# Varying a minibinder against a Campylobacter mobilisation domain protein

The target is a bacterial mobilisation domain-containing protein from Campylobacter.

Target sequence: MSSEKIKKRKVTKVITKRLRLSNAEWLVINDKLQESGLTFSKFALRAMLSKQIYAPIMRELLAELSRHGQNMNQIAAKLNSGQSLDRVGIEIIADDNDVLHKVYEALCK

Starting binder: SYEGLSDEELDEKALKILKEEIKLFKEVVKLAEKDVEKTAGDEEKFKNAEELLEQAQKLLALLIMFVQ

A model of the two together, with the target as the first chain:
Amino acid sequence: MSSEKIKKRKVTKVITKRLRLSNAEWLVINDKLQESGLTFSKFALRAMLSKQIYAPIMRELLAELSRHGQNMNQIAAKLNSGQSLDRVGIEIIADDNDVLHKVYEALCK
Amino acid sequence: SYEGLSDEELDEKALKILKEEIKLFKEVVKLAEKDVEKTAGDEEKFKNAEELLEQAQKLLALLIMFVQ
């Protein structure tokens, strides 16, 4: 049994979940744990929280990419017709850029 | 809309869309360069065309970074 039972007495941590592992799974996990230099609790939380954050951020990315693709098609069509963008059109592309930078930064953390 | 997809399925869809948008945005950059040339005689339109080119180049670079 790990030392995590003793450390679960912190006021902010009130939920306990258990995981059953094969010997092969434990060998791989333990090797990574030793390399990390972390307690099992910290190691497991970082691994699980990182994956959970990834999926919501990727769904946001896909939604924003669809919207940006539509905006870019409209810009291309306008320019191909010999028109120029006005101030409103430029603000739309600048807003798209800001939103995508935020998503990129979230994925890189 | 994308709920229920695995991480791998999300990555695959995102990569496909990113590649398509990179191609589109390369075309937008070329069109924006022409718009800068076309508007050289109109100060307000020229400033807007230059900003469009800058934003298009920045967004293209960002899309490429997503792929890497």

All structures and binding outcomes here are computed predictions, not laboratory measurements.

## 1. I17M + F25A

In the binder's first helix, I17 rests against target L65, and F25 against target M72 and I93. In the I17M + F25A variant, the predicted interaction with the target is greatly strengthened, and this becomes the working design.

M17 reaches both L65 and S66 on the target, while A25 has no steady partner. Binder L52 gains target I75, though binder A14 and L59 lose target L62 and N97, respectively. Removing a bulky ring may let the helices settle together, or flexible methionine may fit better; the pair shares the credit.

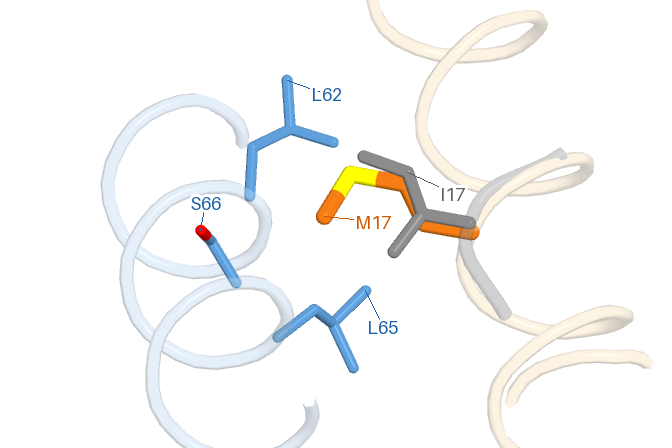
I17M beside target L62, L65 and S66, with the old side chain in gray, the new one in orange and target residues in blue. Here and below, any dashes link polar atoms that lie close in one sampled model; a bond that most other predictions lack is treated as absent in the text.

## 2. E51Q

E51, in the binder's second helix, forms a salt bridge with target R87. In the E51Q variant, predicted recognition of the target is about equal to that of the working design, which keeps E51.

Q51 hydrogen-bonds to target R87 and lies against target I90. A neutral amide of similar length seems an adequate substitute for the charge.

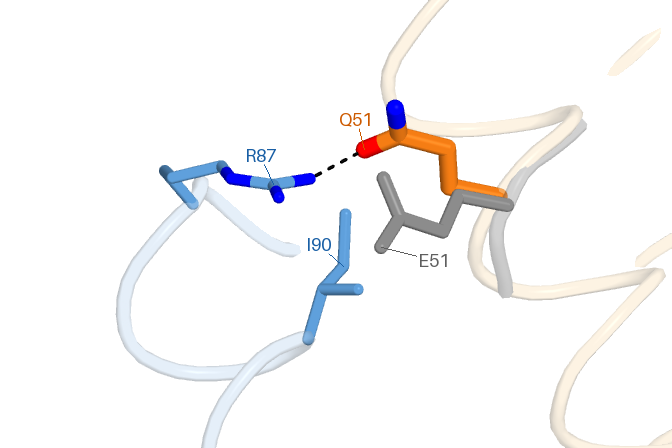
E51Q with target R87 and I90.

## 3. E27S

E27, in the binder's first helix, only grazes target N80. With E27S, the binder is expected to hold the target much as before, and the change is set aside.

The shorter serine makes no consistent contact, which suggests that the original touch contributes little.

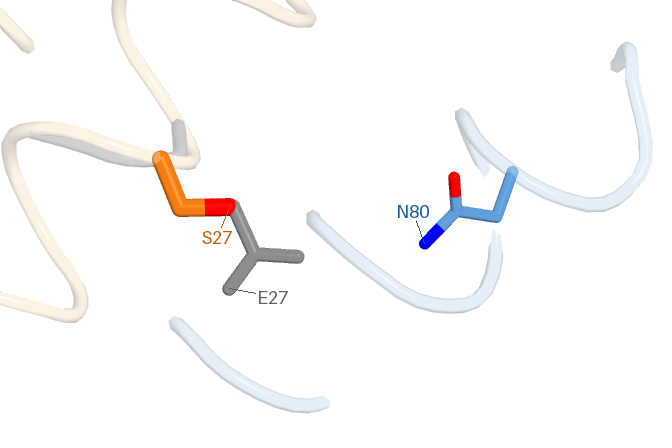
E27S near target N80.

## 4. D11S + L31F

Along the binder's first helix, D11 leans on target Y54 and hydrogen-bonds to it, while L31 nestles among target A76, L79 and N80. In the D11S + L31F variant, the modelled interaction is weakened, so neither change is kept.

S11 merely brushes target Y54 and M58, and F31 keeps the leucine's partners. The rigid ring may fit that patch less comfortably, or serine may leave too little packing at position 11. This variant cannot separate the two.

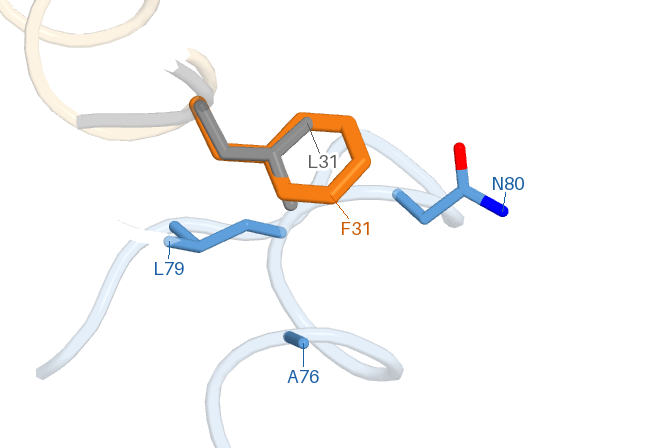
L31F with target A76, L79 and N80.

## 5. L31V + L52R

Binder L31 meets target A76, L79 and N80, while L52, on the binder's second helix, sits among target I75, L79, L85, I90 and I93. In the L31V + L52R variant, predicted recognition is far poorer than in the working design, and both leucines stay.

The binder can no longer be placed reliably, so its new contacts are unknown. Burying a long, charged arginine among hydrophobic side chains is a likely cause, although the shorter, branched valine may add to the damage.

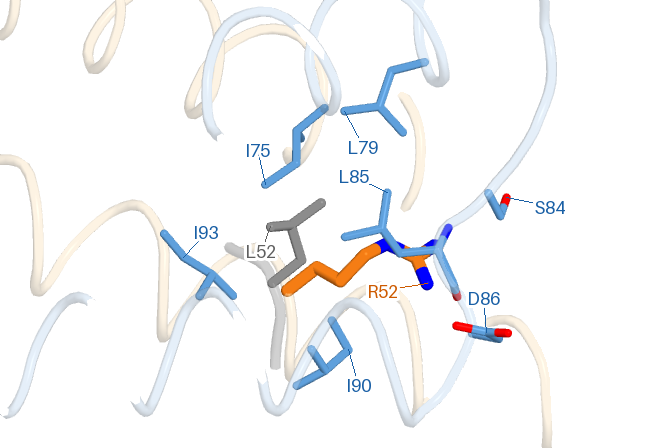
L52R, with the variant laid onto the earlier design's pose, among target I75, L79, L85, I90 and I93.

## 6. Y2M + L24T

Y2, in the binder's opening loop, lies against target R59 and L62; L24, in its first helix, touches target G69, M72 and N73. With Y2M + L24T, the binder is predicted to bind about as avidly as before, and the working design stands.

M2 keeps the tyrosine's partners. T24 retains only target M72, while binder V28 picks up target A76. The aromatic ring appears dispensable, and the new contact may offset threonine's shorter reach.

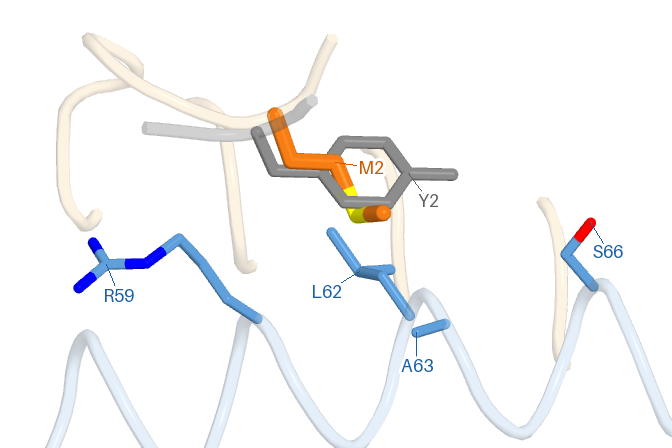
Y2M with target R59, L62, A63 and S66.

## 7. L62S

The binder's own L62, late in the second helix, presses against target L100, H101 and Y104. In the L62S variant, the computed interaction is weakened, so the leucine stays.

S62 is left with only a faint touch on target L100. A small polar side chain probably cannot cover this surface of aliphatic and aromatic groups as leucine does.

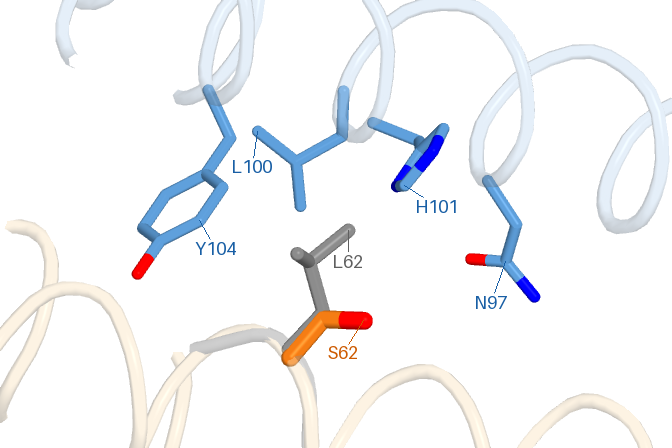
Binder L62S with target N97, L100, H101 and Y104.

## 8. Q55F

Midway along the second helix, binder Q55 contacts target I93 and A94 and forms hydrogen bonds with target N97, one involving the backbone. In the Q55F variant, predicted recognition roughly matches that of the working design, which is unchanged.

F55 keeps the packing and the backbone bond, loses the other hydrogen bond and adds target I90. Extra hydrophobic contact may repay the polar loss.

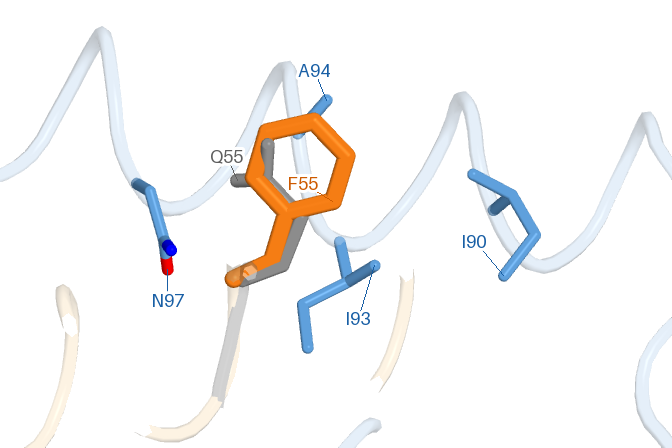
Q55F with target I90, I93, A94 and N97.

## 9. L59S

One turn farther along, binder L59 rests on target H68 and M72. With L59S, the binder is predicted to bind the target more avidly, and the change joins I17M + F25A in the working design.

S59 hydrogen-bonds to target H68 and N97, so a small hydroxyl plausibly suits this polar spot better than leucine. The surroundings shift too: binder E21 gains target G69, binder N48 gains target I90, and binder L62 trades target L100 and Y104 for N97. Serine's opposite effects at positions 59 and 62 may reflect whether it finds hydrogen-bond partners.

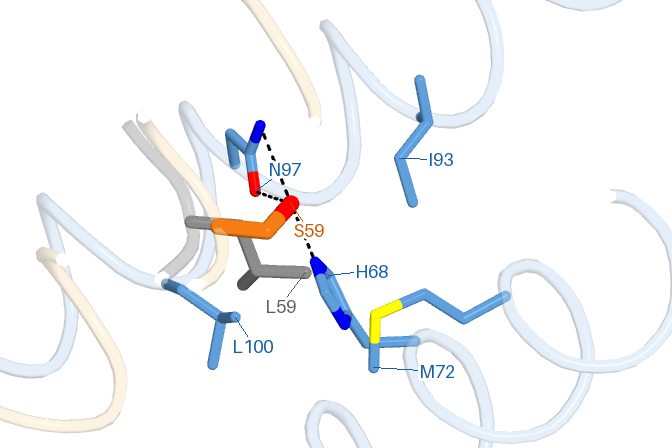
L59S with target H68, M72, I93, N97 and L100.

## 10. T39N + F66W

Binder T39, late in the first helix, skims target S84. Near the end of the second, binder F66 sits among target L61, L100, V103, Y104 and L107. In the T39N + F66W variant, the predicted interaction is weakened, and the pair is dropped.

N39 gains a hydrogen bond to target S84, while W66 loses target L100. Binder E21 swaps its contact with target M72 for a hydrogen bond to target H68. Tryptophan may be too large for the hydrophobic patch, though a cost from N39 cannot be excluded.

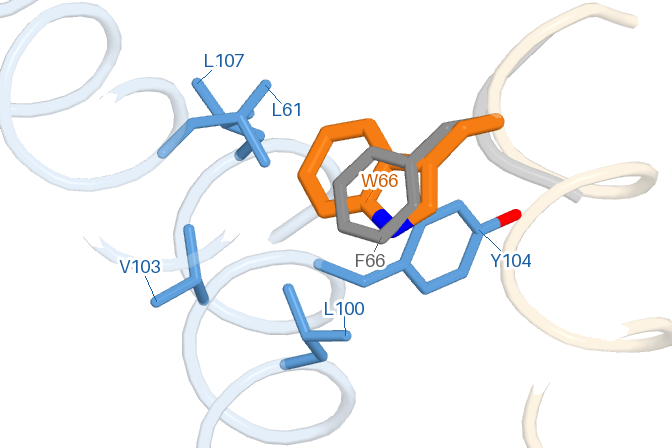
F66W with target L61, L100, V103, Y104 and L107.

## 11. Q55K

Binder Q55 still lies against target I93 and A94 and hydrogen-bonds to target N97. In the Q55K variant, modelled recognition is on a par with the working design, so glutamine stays.

K55 preserves that packing but only the backbone hydrogen bond. Binder S59 loses its bond to target N97, and binder E21 and L52 lose target M72 and I90, respectively. As with phenylalanine, covering the surface seems sufficient here, and lysine's carbon chain can do that.

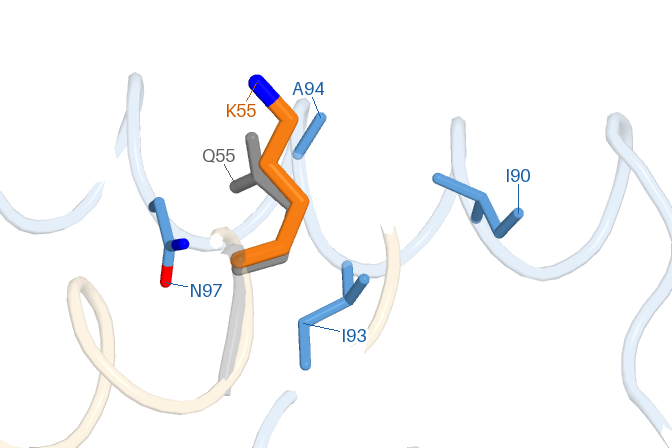
Q55K with target I90, I93, A94 and N97.

## 12. K13R + L31M

In the binder's first helix, K13 touches target L62, and L31 meets target A76, L79 and N80. With K13R + L31M, the binder is expected to bind much as before, and neither change is adopted.

Both new side chains keep the old partners. Binder V28 gains target A76, and binder E21 leaves target M72 to hydrogen-bond with target H68. Both swaps are conservative, and methionine can probably mould itself to the space leucine fills.

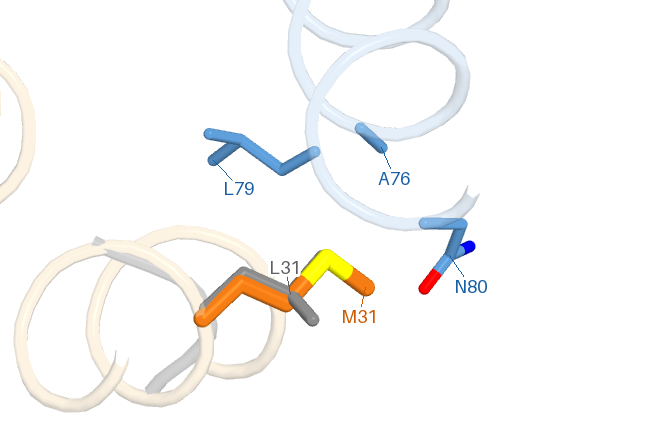
L31M with target A76, L79 and N80.

## 13. L10T

Early in the first helix, binder L10 contacts target A55 and M58. In the L10T variant, the predicted interaction is preserved, and the working design keeps its leucine.

T10 touches target M58 and L62. Nearby, binder Y2 loses target R59, binder D7 loses target Y54, and binder D11 loses its hydrogen bond to that tyrosine. Shedding these without an evident penalty suggests a forgiving end of the interface.

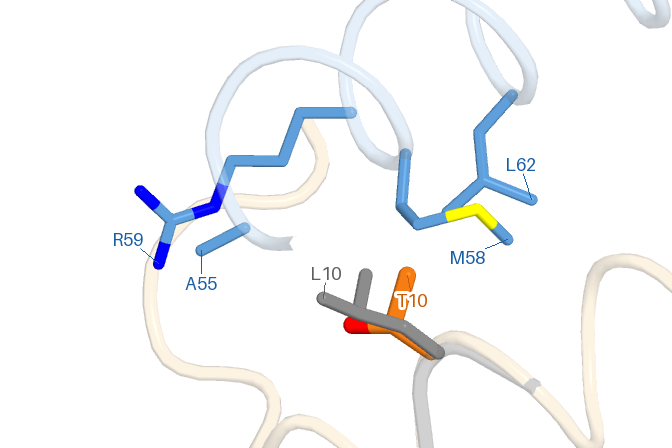
L10T with target A55, M58, R59 and L62.

## 14. Y2D

In the binder's opening loop, Y2 leans on target R59 and L62. In the Y2D variant, computed recognition is about level with the working design, and the change is not carried forward.

D2 still touches target L62 and makes a backbone hydrogen bond with target R59. Since tyrosine, methionine and aspartate all serve, this position seems to demand no particular chemistry.

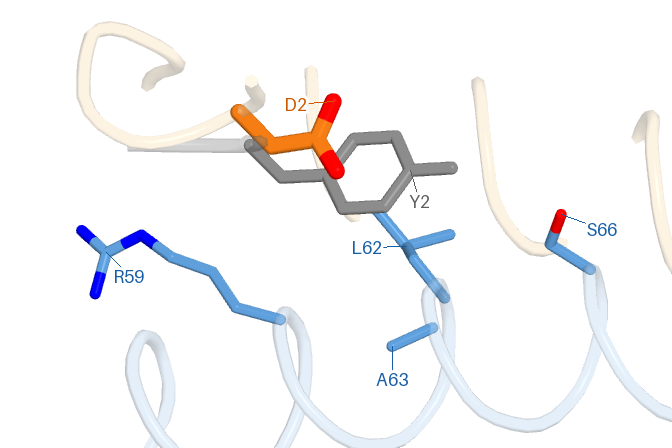
Y2D with target R59, L62, A63 and S66.

## 15. D7N + E51K

Binder D7, in the first helix, contacts target K51 and Y54. Binder E51 pairs with target R87 and rests on target I90. With D7N + E51K, predictions suggest the binder may well bind just as before, so the working design stands.

N7 keeps only target Y54. The binder's new lysine still touches target I90 but brings a positive charge close to target R87. The contacts do not explain why this is tolerated; perhaps water screens the repulsion.

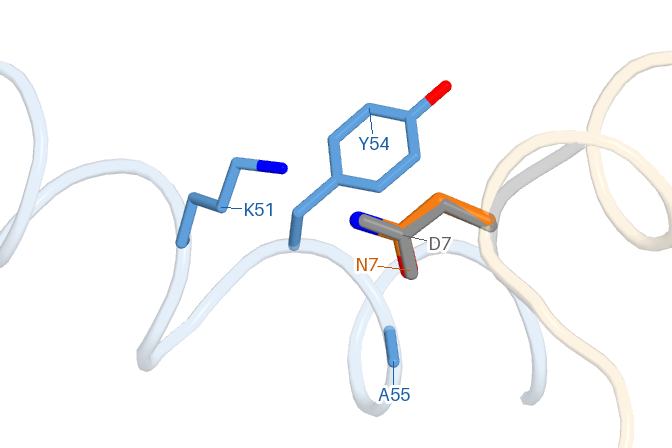
D7N with target K51, Y54 and A55.

## 16. E21H + K58L

E21, in the binder's first helix, lies across target L65, G69 and M72, while K58, in its second, touches target N97. In the E21H + K58L variant, the modelled interaction is preserved, and neither change is kept.

H21 retains target L65 and G69 and hydrogen-bonds to the glycine's backbone, but gives up target M72. L58 still meets target N97, and binder V28 gains target A76. These small exchanges appear to balance.

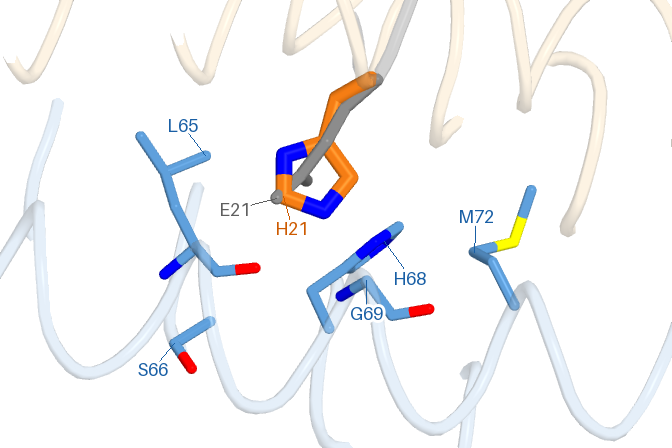
E21H with target L65, S66, H68, G69 and M72.

## 17. E21D

This change shortens binder E21, which spans target L65, G69 and M72, while keeping its charge. In the E21D variant, predicted recognition is about equal to that of the working design, so glutamate remains.

D21 touches only target M72. Binder M17 gains target L62 and binder L24 gains target G69, while binder L52 loses target I90. Neighbours on the first helix may cover for the shorter side chain.

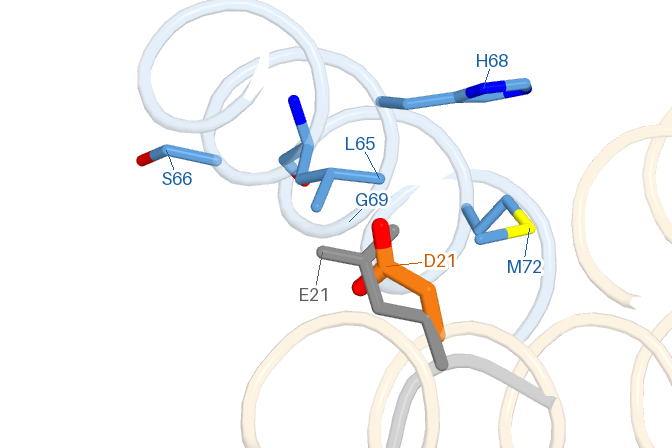
E21D with target L65, S66, H68, G69 and M72.

## 18. D11M

Binder D11, in the first helix, both touches and hydrogen-bonds to target Y54. With D11M, the binder is expected to bind about as avidly as before, and the working design is unchanged.

M11 lies against target M58 instead. Binder A14 gains target L62, and binder E21 loses target M72. As with L10T, the hydrogen bond looks dispensable, and here hydrophobic contact may replace it.

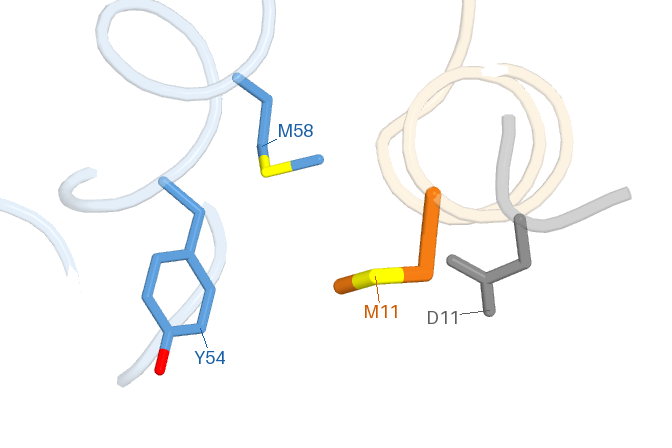
D11M with target Y54 and M58.

## 19. E3H + K47A

E3, in the binder's opening loop, rests against target R59; K47, in its second helix, has no regular partner on the target. In the E3H + K47A variant, the predicted interaction is preserved, and the pair is set aside.

H3 still meets target R59, and A47 remains out of steady contact. Neither original charge seems important.

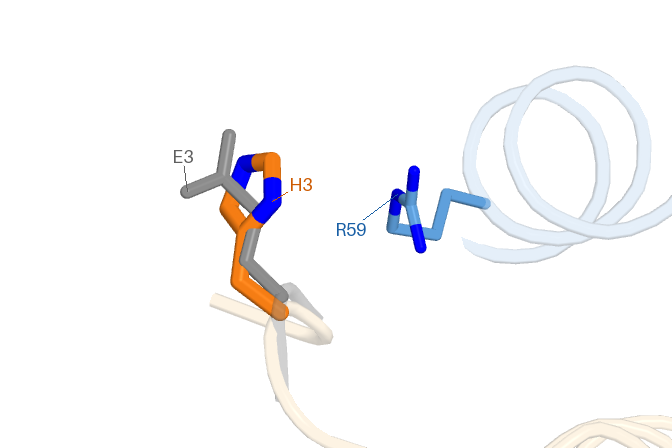
E3H beside target R59.

## The resulting design

The best design overall carries I17M + F25A + L59S. It is predicted to bind far better than the starting binder, with a confidently modelled interface in which binder A25 now touches target M72.

Final binder: SYEGLSDEELDEKALKMLKEEIKLAKEVVKLAEKDVEKTAGDEEKFKNAEELLEQAQKSLALLIMFVQ

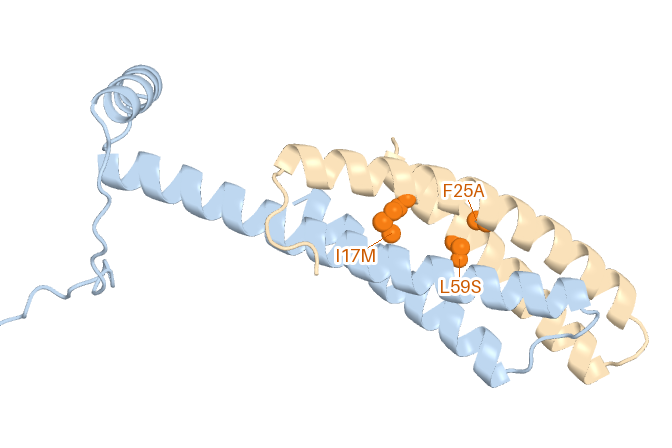
The whole final complex, with the target in pale blue, the binder in pale orange and the side chains that differ from the start as orange spheres.

## What this target wants from a binder

The predictions favor two helices presenting well-fitted hydrophobic side chains: binder L31 against target A76, L79 and N80; binder L52 among target I75, L79, L85 and I90; binder L62 beside target N97 and H101; and binder F66 among target L61, L100, V103, Y104 and L107. Methionine also serves at position 31. Of these four positions, only 62 is changed on its own, so the case for the others is less direct.

In the middle of the interface, the predictions favor smaller residues. Serine at binder position 59 offers hydrogen bonds to target H68 and N97, and alanine at binder position 25 does well in combination with methionine at 17. The binder's opening loop and positions 21, 51 and 55 accept varied chemistry without predicted gain, and even the salt bridge to target R87 appears optional.

The predictions argue against serine at binder position 62, and against D11S + L31F and T39N + F66W, both of which enlarge a side chain that is already well packed. Above all, they disfavor L31V + L52R, which directs a charge at a hydrophobic cluster on the target.